# Editing a nanobody against a bacterial methylated-DNA–protein-cysteine methyltransferase

Target methyltransferase: MTTMQHATPNRFDEEVYDIVRQIPAGRVAAYGEIARLAGEPHYARRVGRAMACAPAGVPCHRVVASGGRLVPGWGAQRGLLEAEGVAFRANGCVDMTRHRWTDELYAASER

Starting nanobody: QVKLEESGGGLVQAGGSLRLSCAASGSVSSIALMGWFRQAPGKEREFVADIFWYSRITYYADSVKGRFTIYRDNYKNTVYLQMNSLKPEDTAVYYCNANSGGDDTVYWGQGTQVTVSS

Predicted structure:
């Protein structure tokens, strides 16, 4: 069992990628929630930077802003999420009530 | 700030090819994602292709898969769109965009016209 560590930028990015790989198809997580799980709750922007540099196979399309807003300018993201069954509100944001992954992680971390 | 300059548009017959270029200048070190959108008269702007700058992972709209290729220059802050087997339906103004990875700022070019005649 690998213990998560507070990391330098390289270790933090690797922990972020490991967390993001665990997001199931059809679910999404916010940048700040991933930062918290990676041990650095103030590093939401760093998570965004890590996603921009992610290796192949990391499902970055499942990471969104806290209100469900997609990455501006990333035209493929919506289609990738829709193919996984993700629903969207009329304003173009993910329906976070239905698709937020971190409800399970958030509940666990607050115990 | 990032400035984007598109070039390479023009008039071409159906079945032909064009290569669009989008050169980025200014505060380019933060660019993480570049892409192409297009807008035909009377239609909404639509996604064409994206490329993640560092990983070079690419995505395409279904309507262009197999005909268009997005790629970046290894040494310049430039992305290209190679458009082959062009159809009249590809006629549009093509816009380049760029997003920095950490701040959700999107930069847009002025657009370049592509016209495909039958």
């Amino acid at each position: 069992m690998t213990t998560m560590q507070h990391a330098t930028p390289n270790r933090f990015d690797e922990e972020v990628y490991d967390i993001v790989r665990q997001i199931p198809a059809g679910r999404v997580a916010a940048y700040g929630e991933i930062a918290r799980l990676a041990g650095e709750p103030h590093y939401a922007r760093r998570v965004g930077r890590a996603m921009a540099c992610a290796p192949a196979g990391v499902p970055c399309h499942r990471v969104v802003a806290s209100g469900g807003r997609l990455v501006p300018g990333w035209g493929a993201q919506r289609g990738l999420l829709e193919a996984e069954g993700v629903a969207f509100r009329a304003n173009g944001c993910v329906d976070m009530t239905r698709h937020r992954w971190t409800d399970e992680l958030y509940a666990a971390s607050e115990r | 700030q990032v400035k984007l300059e598109e070039s390479g548009g023009g008039l071409v017959q159906a079945g032909g090819s064009l290569r669009l270029s989008c050169a980025a200048s200014g505060s380019v070190s933060s660019i993480a994602l570049m892409g192409w959108f297009r807008q035909a008269p009377g239609k909404e702007r639509e996604f064409v292709a994206d490329i993640f700058w560092y990983s070079r992972i690419t995505y395409y709209a279904d309507s262009v898969k197999g005909r268009f290729t997005i790629y970046r220059d290894n040494y310049k802050n430039t992305v290209y769109l190679q458009m082959n087997s062009l159809k009249p339906e590809d006629t549009a103004v093509y816009y380049c965009n760029a997003n920095s990875g950490g701040d959700d700022t999107v930069y847009w070019g002025q657009g370049t016209q592509v016209t495909v005649s039958s």

The site centered on the target's Pro72–Gly73–Trp74–Gly75 loop and nearby helices. The starting nanobody packed several side chains against target Trp74 and hydrogen-bonded to the surrounding backbone. Numbering runs sequentially along each chain rather than by an antibody scheme.

All structures and binding effects here were predicted by a model, and experiments might show otherwise. Every edit was in the nanobody, and each mutant was compared with the parent, the best design up to that point.

## 1. I57L + Y59F + V106W

I57L + Y59F + V106W was predicted to weaken binding sharply. In the parent's CDR2, Ile57 lay against target Ala56, and Tyr59 against target Trp74, Ala76 and Leu80. Val106 in CDR3 covered target Pro72 and Gly73. The mutant could not be placed reliably. The CDR2 edits were conservative, so the bulky tryptophan was the likeliest cause.

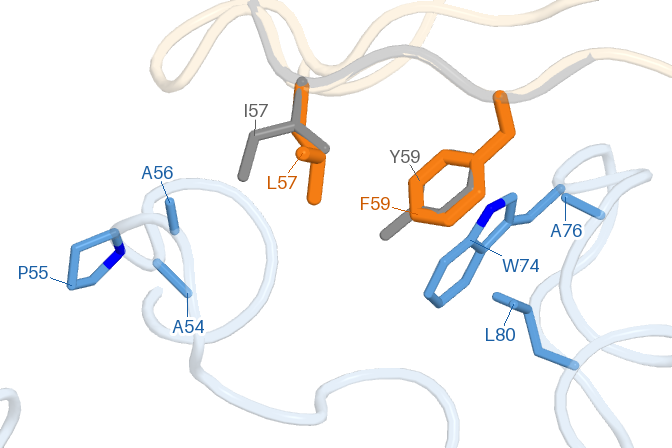
Y59F and I57L laid onto the parent's pose, with old side chains gray, new ones orange and target residues, including Ala56, Trp74 and Leu80, blue. The close-ups each come from a single predicted structure, whose polar contacts are dashed; the text goes by what most predictions agree on, which may be fewer bonds.

## 2. S55D + Y59R + G101V

Predicted binding weakened greatly with S55D + Y59R + G101V, and no dependable pose emerged. Nanobody Ser55 had only grazed target Ala54, as Gly101 had target Gly48, Arg49 and Ala52. Arginine at 59 replaced a ring with a charge beside nonpolar target residues, a plausible but untested explanation.

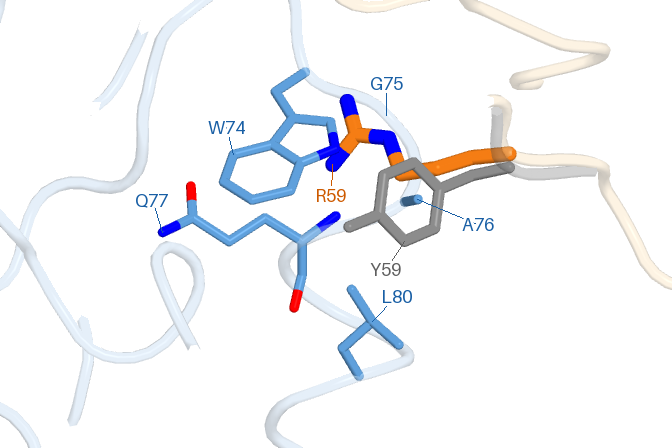
Y59R laid onto the parent's pose near target Trp74, Ala76 and Leu80.

## 3. L33T + Y54P + G101F

L33T + Y54P + G101F was predicted to bind far more weakly. The parent's Leu33, in CDR1, rested on target Trp74, while its Tyr54 brushed target Cys53 and its Gly101 made only glancing contact. The mutant's placement was uncertain. Proline restricts the backbone and may have distorted CDR2, but the edits could not be separated.

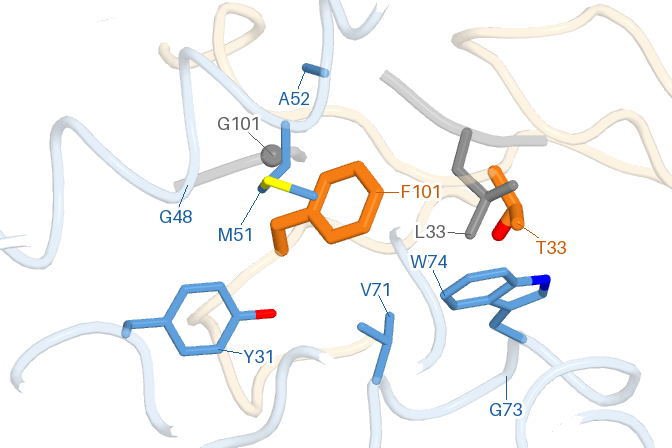
G101F and L33T with target Tyr31, Met51, Val71 and Trp74.

## 4. Y54F + I57L + Y59F

Y54F + I57L + Y59F left predicted binding about unchanged, and the parent was kept. Leu57 and Phe59 preserved their predecessors' contacts, while Phe54 settled against target His6 and Cys53. Neither tyrosine hydroxyl seemed essential. Two of these edits had also been in mutant 1, which pointed further toward V106W as the problem there.

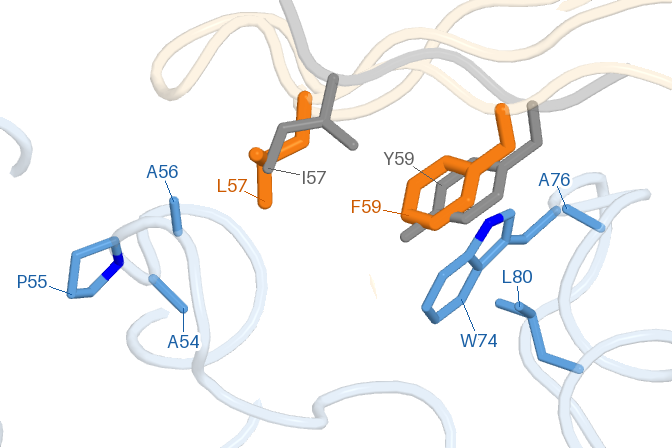
Y59F and I57L beside target Ala56, Trp74, Ala76 and Leu80.

## 5. L33Y + D50L + Y59I

A large weakening of binding was predicted for L33Y + D50L + Y59I, which found no trustworthy pose. All three original side chains had touched target Trp74. Asp50, in CDR2, had also hydrogen-bonded to the backbone of target Gly75 and Ala76, which a leucine side chain cannot do. Losing those bonds or reshaping the packing could each have contributed.

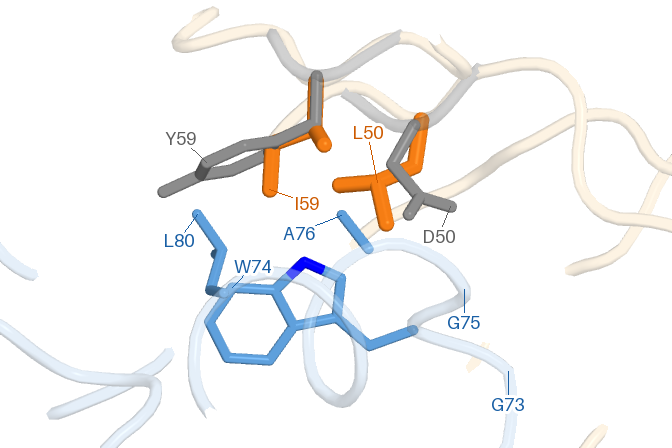
Y59I and D50L laid onto the parent's pose near target Trp74, Gly75 and Ala76.

## 6. S55G + N99M + G101D

S55G + N99M + G101D was predicted to weaken binding severely. Asn99 in CDR3 had hydrogen-bonded to the backbone of target Pro72, whereas Ser55 and Gly101 had contributed little contact. Methionine gave up the bonding amide and aspartate added a charge, but without a reliable complex neither could be singled out.

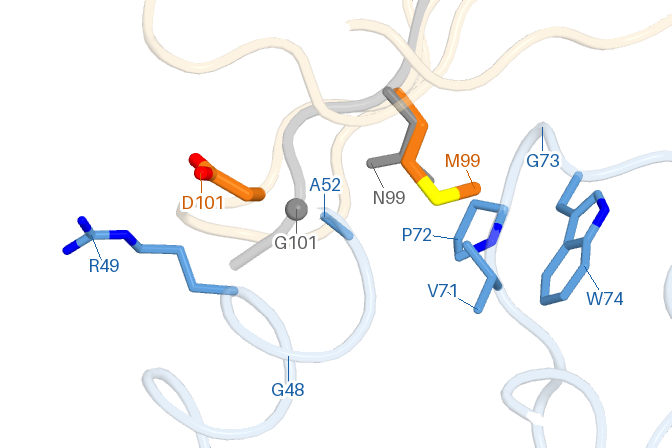
N99M and G101D laid onto the parent's pose near target Arg49, Ala52 and Pro72.

## 7. L33H

On its own, L33H weakened predicted binding drastically. The nanobody's leucine had packed against target Trp74, and with histidine the model could not settle on a pose. A rigid, polar ring apparently suited this spot poorly, which also cast suspicion on the tyrosine in mutant 5.

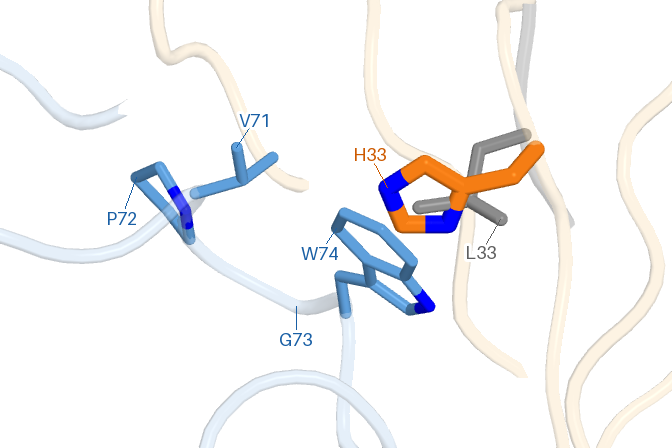
L33H beside target Pro72, Gly73 and Trp74.

## 8. A32L + D50P + F52W

The prediction for A32L + D50P + F52W was much weaker binding, with no clear docking arrangement. Nanobody Ala32 had contacted target Ala52, and nanobody Asp50 and Phe52 had flanked target Trp74. Two side chains grew while proline removed Asp50's hydrogen-bonding group, so crowding and lost bonds were both possible causes.

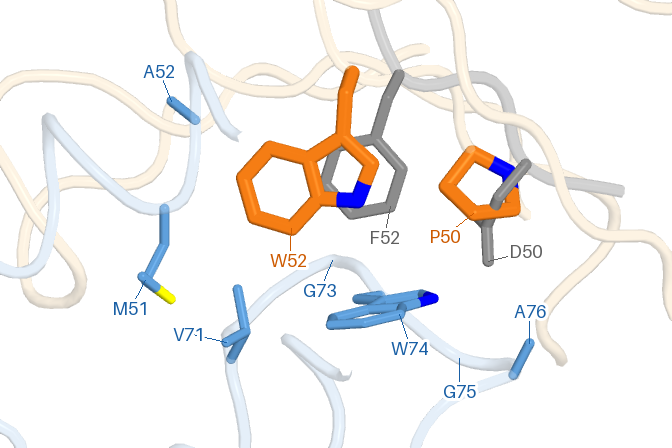
D50P and F52W with target Met51, Trp74, Gly75 and Ala76.

## 9. D104S

D104S made little difference to predicted binding and was not carried forward. Asp104 in CDR3 had formed a salt bridge with target Arg69 and touched target Pro72. Serine kept only the proline contact. The bridge therefore seemed to add little, as is common for ion pairs exposed to water.

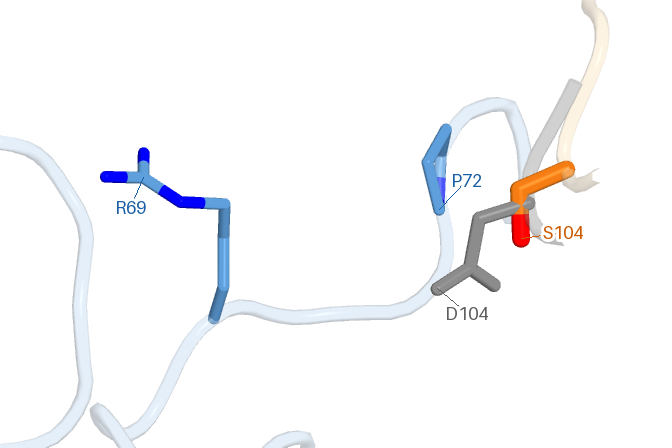
D104S with target Arg69 and Pro72.

## 10. L33K + Y54F + G101L

L33K + Y54F + G101L was expected to weaken binding substantially, and its pose was unresolved. Lysine replaced the leucine on target Trp74, while the other edits altered lightly engaged positions. Y54F had been tolerated in mutant 4, leaving the new charge at 33 and the leucine at 101 as the main suspects.

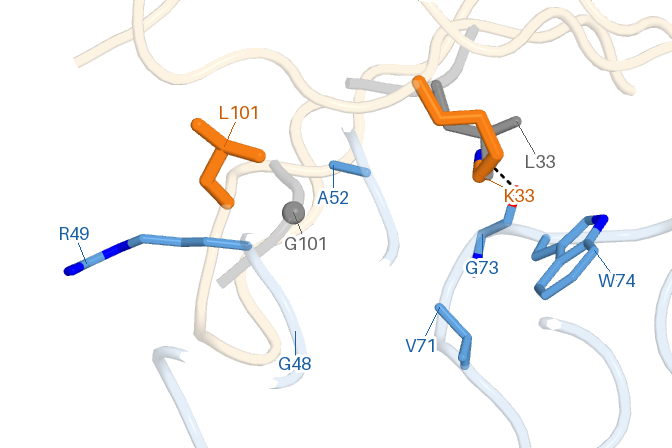
G101L and L33K near target Gly48, Ala52, Val71 and Trp74.

## 11. V28T + M34V + G101F

V28T + M34V + G101F was predicted to strengthen binding, and this mutant became the parent. Where glycine had hardly reached the target, Phe101 packed against target Tyr31, Gly48, Met51, Ala52, Val71 and Trp74. Nanobody Asp50 gained a hydrogen bond to target Trp74 and Asn97 added packing on target Gly73, while Asp104 left target Pro72.

Filling this largely hydrophobic pocket was the likeliest source of the gain, although the CDR1 edits, which made no lasting target contact, may have helped indirectly. G101F had also been in mutant 3, so its effect evidently depended on the accompanying edits.

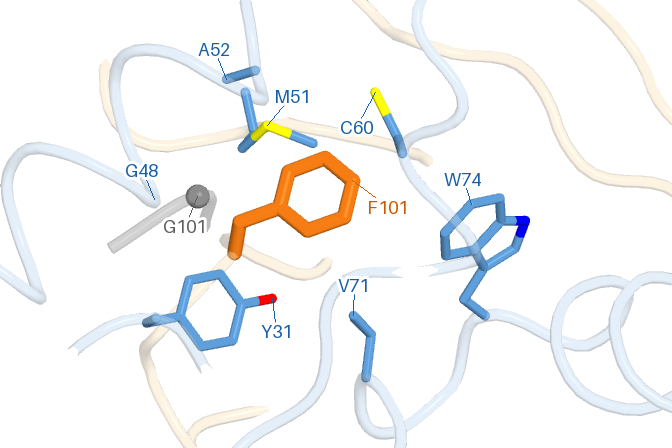
G101F among target Tyr31, Gly48, Met51, Ala52, Val71 and Trp74.

## 12. S55I + D103I + D104G

With S55I + D103I + D104G, modelled binding became far weaker and no credible pose remained. Nanobody Ser55 and Asp103 had only skimmed target Ala54 and Pro72, respectively. Asp104's bridge to target Arg69 had seemed dispensable in mutant 9, so the old contacts did not explain the result.

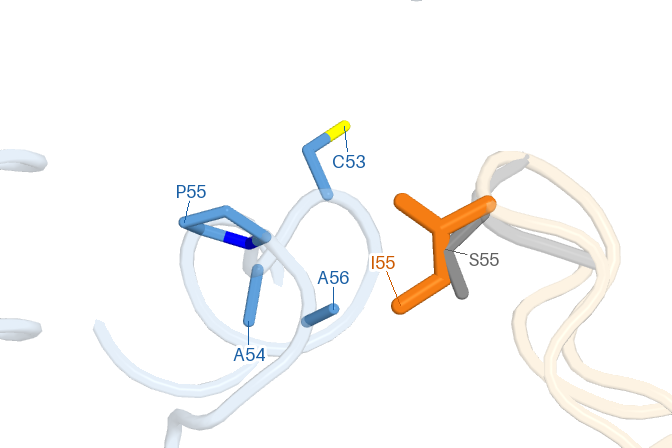
S55I laid onto the parent's pose near target Cys53, Ala54 and Ala56.

## 13. F52W

F52W was predicted to weaken binding. Tryptophan touched target Cys60 and Trp74, just as phenylalanine had in the parent. However, nanobody Asp50 lost its packing on target Trp74 and its bond to the target Gly75 backbone, and framework Phe37 lost target Gly73. The larger ring probably disturbed the neighboring fit.

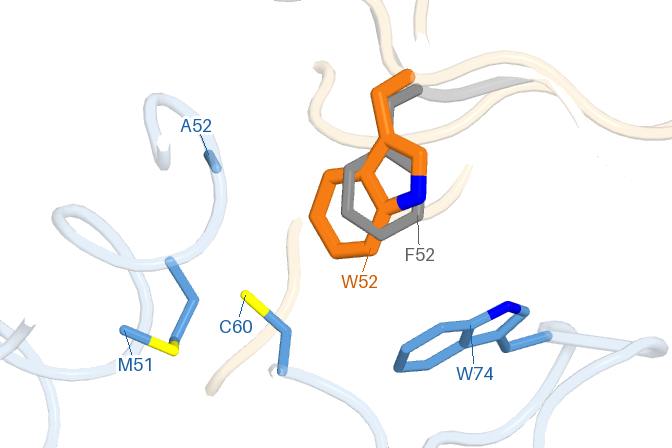
F52W beside target Met51, Cys60 and Trp74.

## 14. L33T + F52K + Y54R

Weaker binding was predicted for L33T + F52K + Y54R. Thr33 and Lys52 still touched target Trp74, but position 52 lost target Cys60, and Arg54 kept target Cys53 while losing target Met4. Nanobody Asp50 and Tyr59 also stopped packing on target Trp74. CDR3 gained contacts, including a salt bridge from Asp103 to target Arg45, but these apparently did not offset trading two aromatic rings for charged chains.

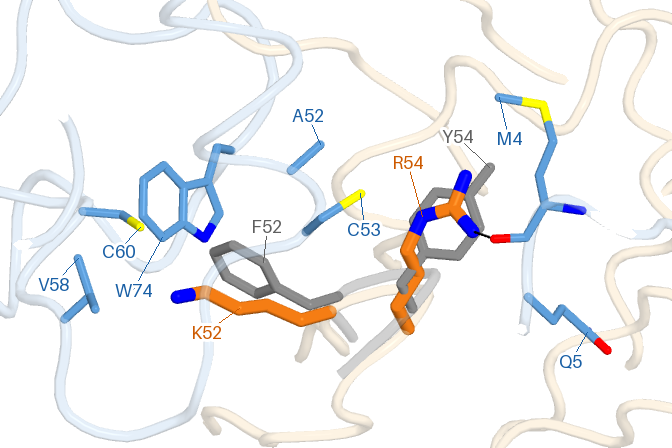
Y54R and F52K with target Met4, Cys53, Cys60 and Trp74.

## 15. S29R + N97S + D103V

S29R + N97S + D103V strengthened predicted binding, and all three edits were carried forward. In CDR3, Ser97 kept the hydrogen bond to the target Gly73 backbone without asparagine's packing. Val103 lay against target Arg45, where aspartate had merely grazed target Pro72. Position 29 stayed clear of the target, and Asp50 lost its hydrogen bond to target Trp74. Valine may have suited the nonpolar stem of the arginine, though no edit was isolated.

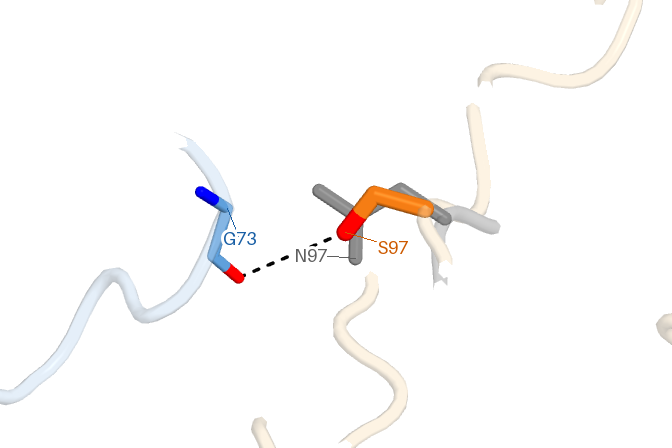
N97S beside target Gly73.

## 16. L33T

Alone, L33T was predicted to strengthen binding, giving a new parent. Threonine touched target Trp74 as leucine had, while nanobody Tyr59 lost contact with that residue and Asn99 with target Gly73. The contacts did not explain the gain, although a smaller side chain may have fitted more comfortably. In hindsight, the losses in mutants 3 and 14 more likely came from their CDR2 edits.

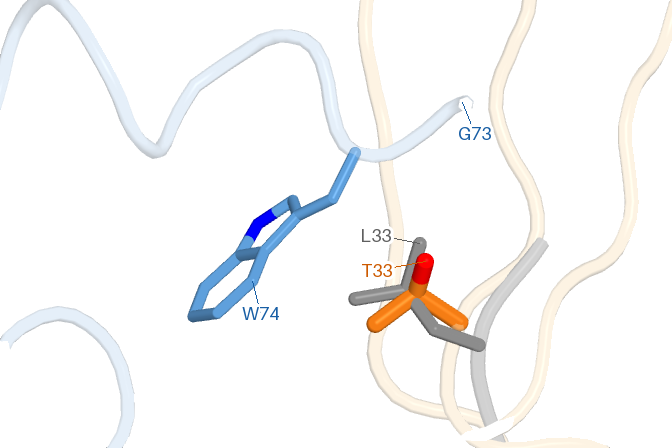
L33T beside target Gly73 and Trp74.

## 17. T33L + D50Q + Y54E

T33L + D50Q + Y54E was computed to weaken binding. Leu33 still met target Trp74, and the two contacts lost in mutant 16 returned. Gln50 bonded to the backbone of target Gly73 and Gly75 instead of Gly75 and Ala76, and Glu54 kept target Cys53 but lost target His6. Nanobody Phe101 reached target Cys60, but Phe37 lost both target glycines and Ser97 lost its hydrogen bond. Undoing L33T probably contributed, and the longer glutamine may have displaced its neighbors.

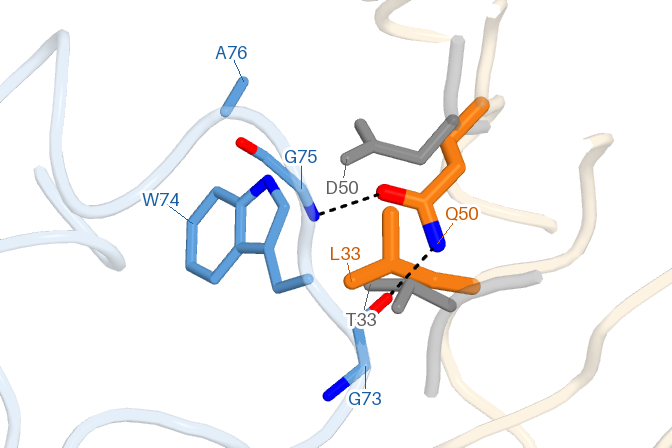
D50Q and T33L with target Gly73, Trp74, Gly75 and Ala76.

## 18. F101Y

F101Y was predicted to weaken binding dramatically. The nanobody's phenylalanine had occupied the pocket lined by target Tyr31, Met51, Val71 and their neighbors, whereas tyrosine yielded no convincing complex. The only addition was a hydroxyl, suggesting that the pocket lacked either room or a hydrogen-bond partner for it.

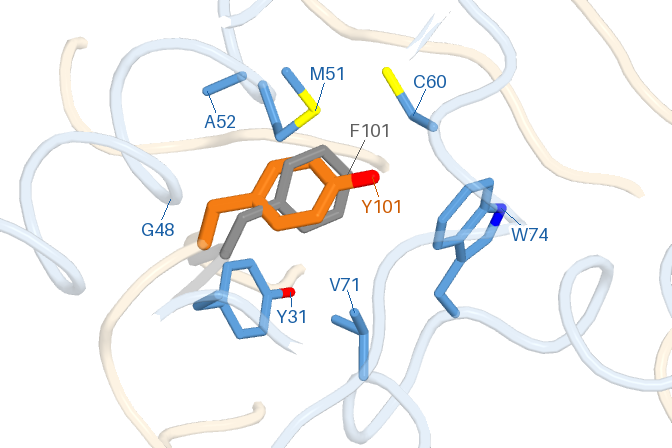
F101Y with target Tyr31, Met51, Cys60, Val71 and Trp74.

## The resulting design

Mutant 16 was the best overall, carrying V28T + S29R + L33T + M34V + N97S + G101F + D103V. It was predicted to bind far more strongly than the starting nanobody, and its interface was modelled with confidence.

Final nanobody: QVKLEESGGGLVQAGGSLRLSCAASGSTRSIATVGWFRQAPGKEREFVADIFWYSRITYYADSVKGRFTIYRDNYKNTVYLQMNSLKPEDTAVYYCSANSFGVDTVYWGQGTQVTVSS

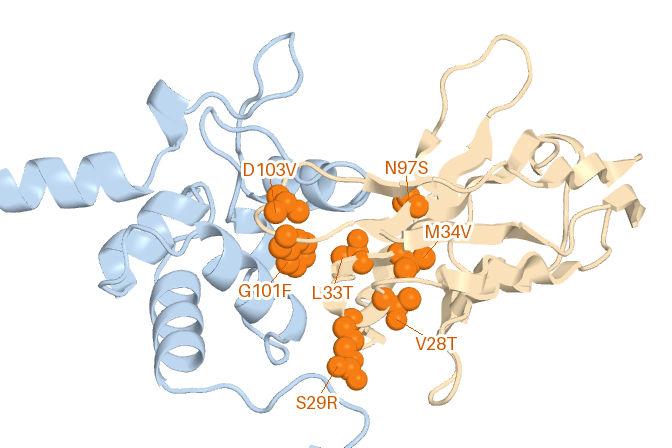
The whole final complex, with the target pale blue, the nanobody pale orange and side chains that differ from the start as orange spheres.

## What this target wants from a binder

The predictions favored close packing around target Trp74 and an occupied hydrophobic pocket beside it. Nanobody position 101 did best with phenylalanine. Tyrosine was strongly disfavored there, and valine, leucine and aspartate appeared only in combinations with much weaker predicted binding. Against the target tryptophan, position 33 favored small threonine over leucine, and leucine over histidine, while position 52 favored phenylalanine over tryptophan.

The target's loop backbone offered the polar anchors. Nanobody Asp50 bonded to target Gly75 and Ala76, Ser97 to target Gly73, and Asn99 to target Pro72. Nonpolar contacts came from framework Phe37 and Phe47, aromatic rings at 54 and 59, and valines at 103 and 106. Nanobody Asp104's salt bridge appeared optional.

The predictions argued most clearly against histidine at 33, tryptophan at 52 and tyrosine at 101. Evidence from combined edits also counseled against replacing Asp50, putting proline or charges in place of the CDR2 aromatics, or adding bulk at 106.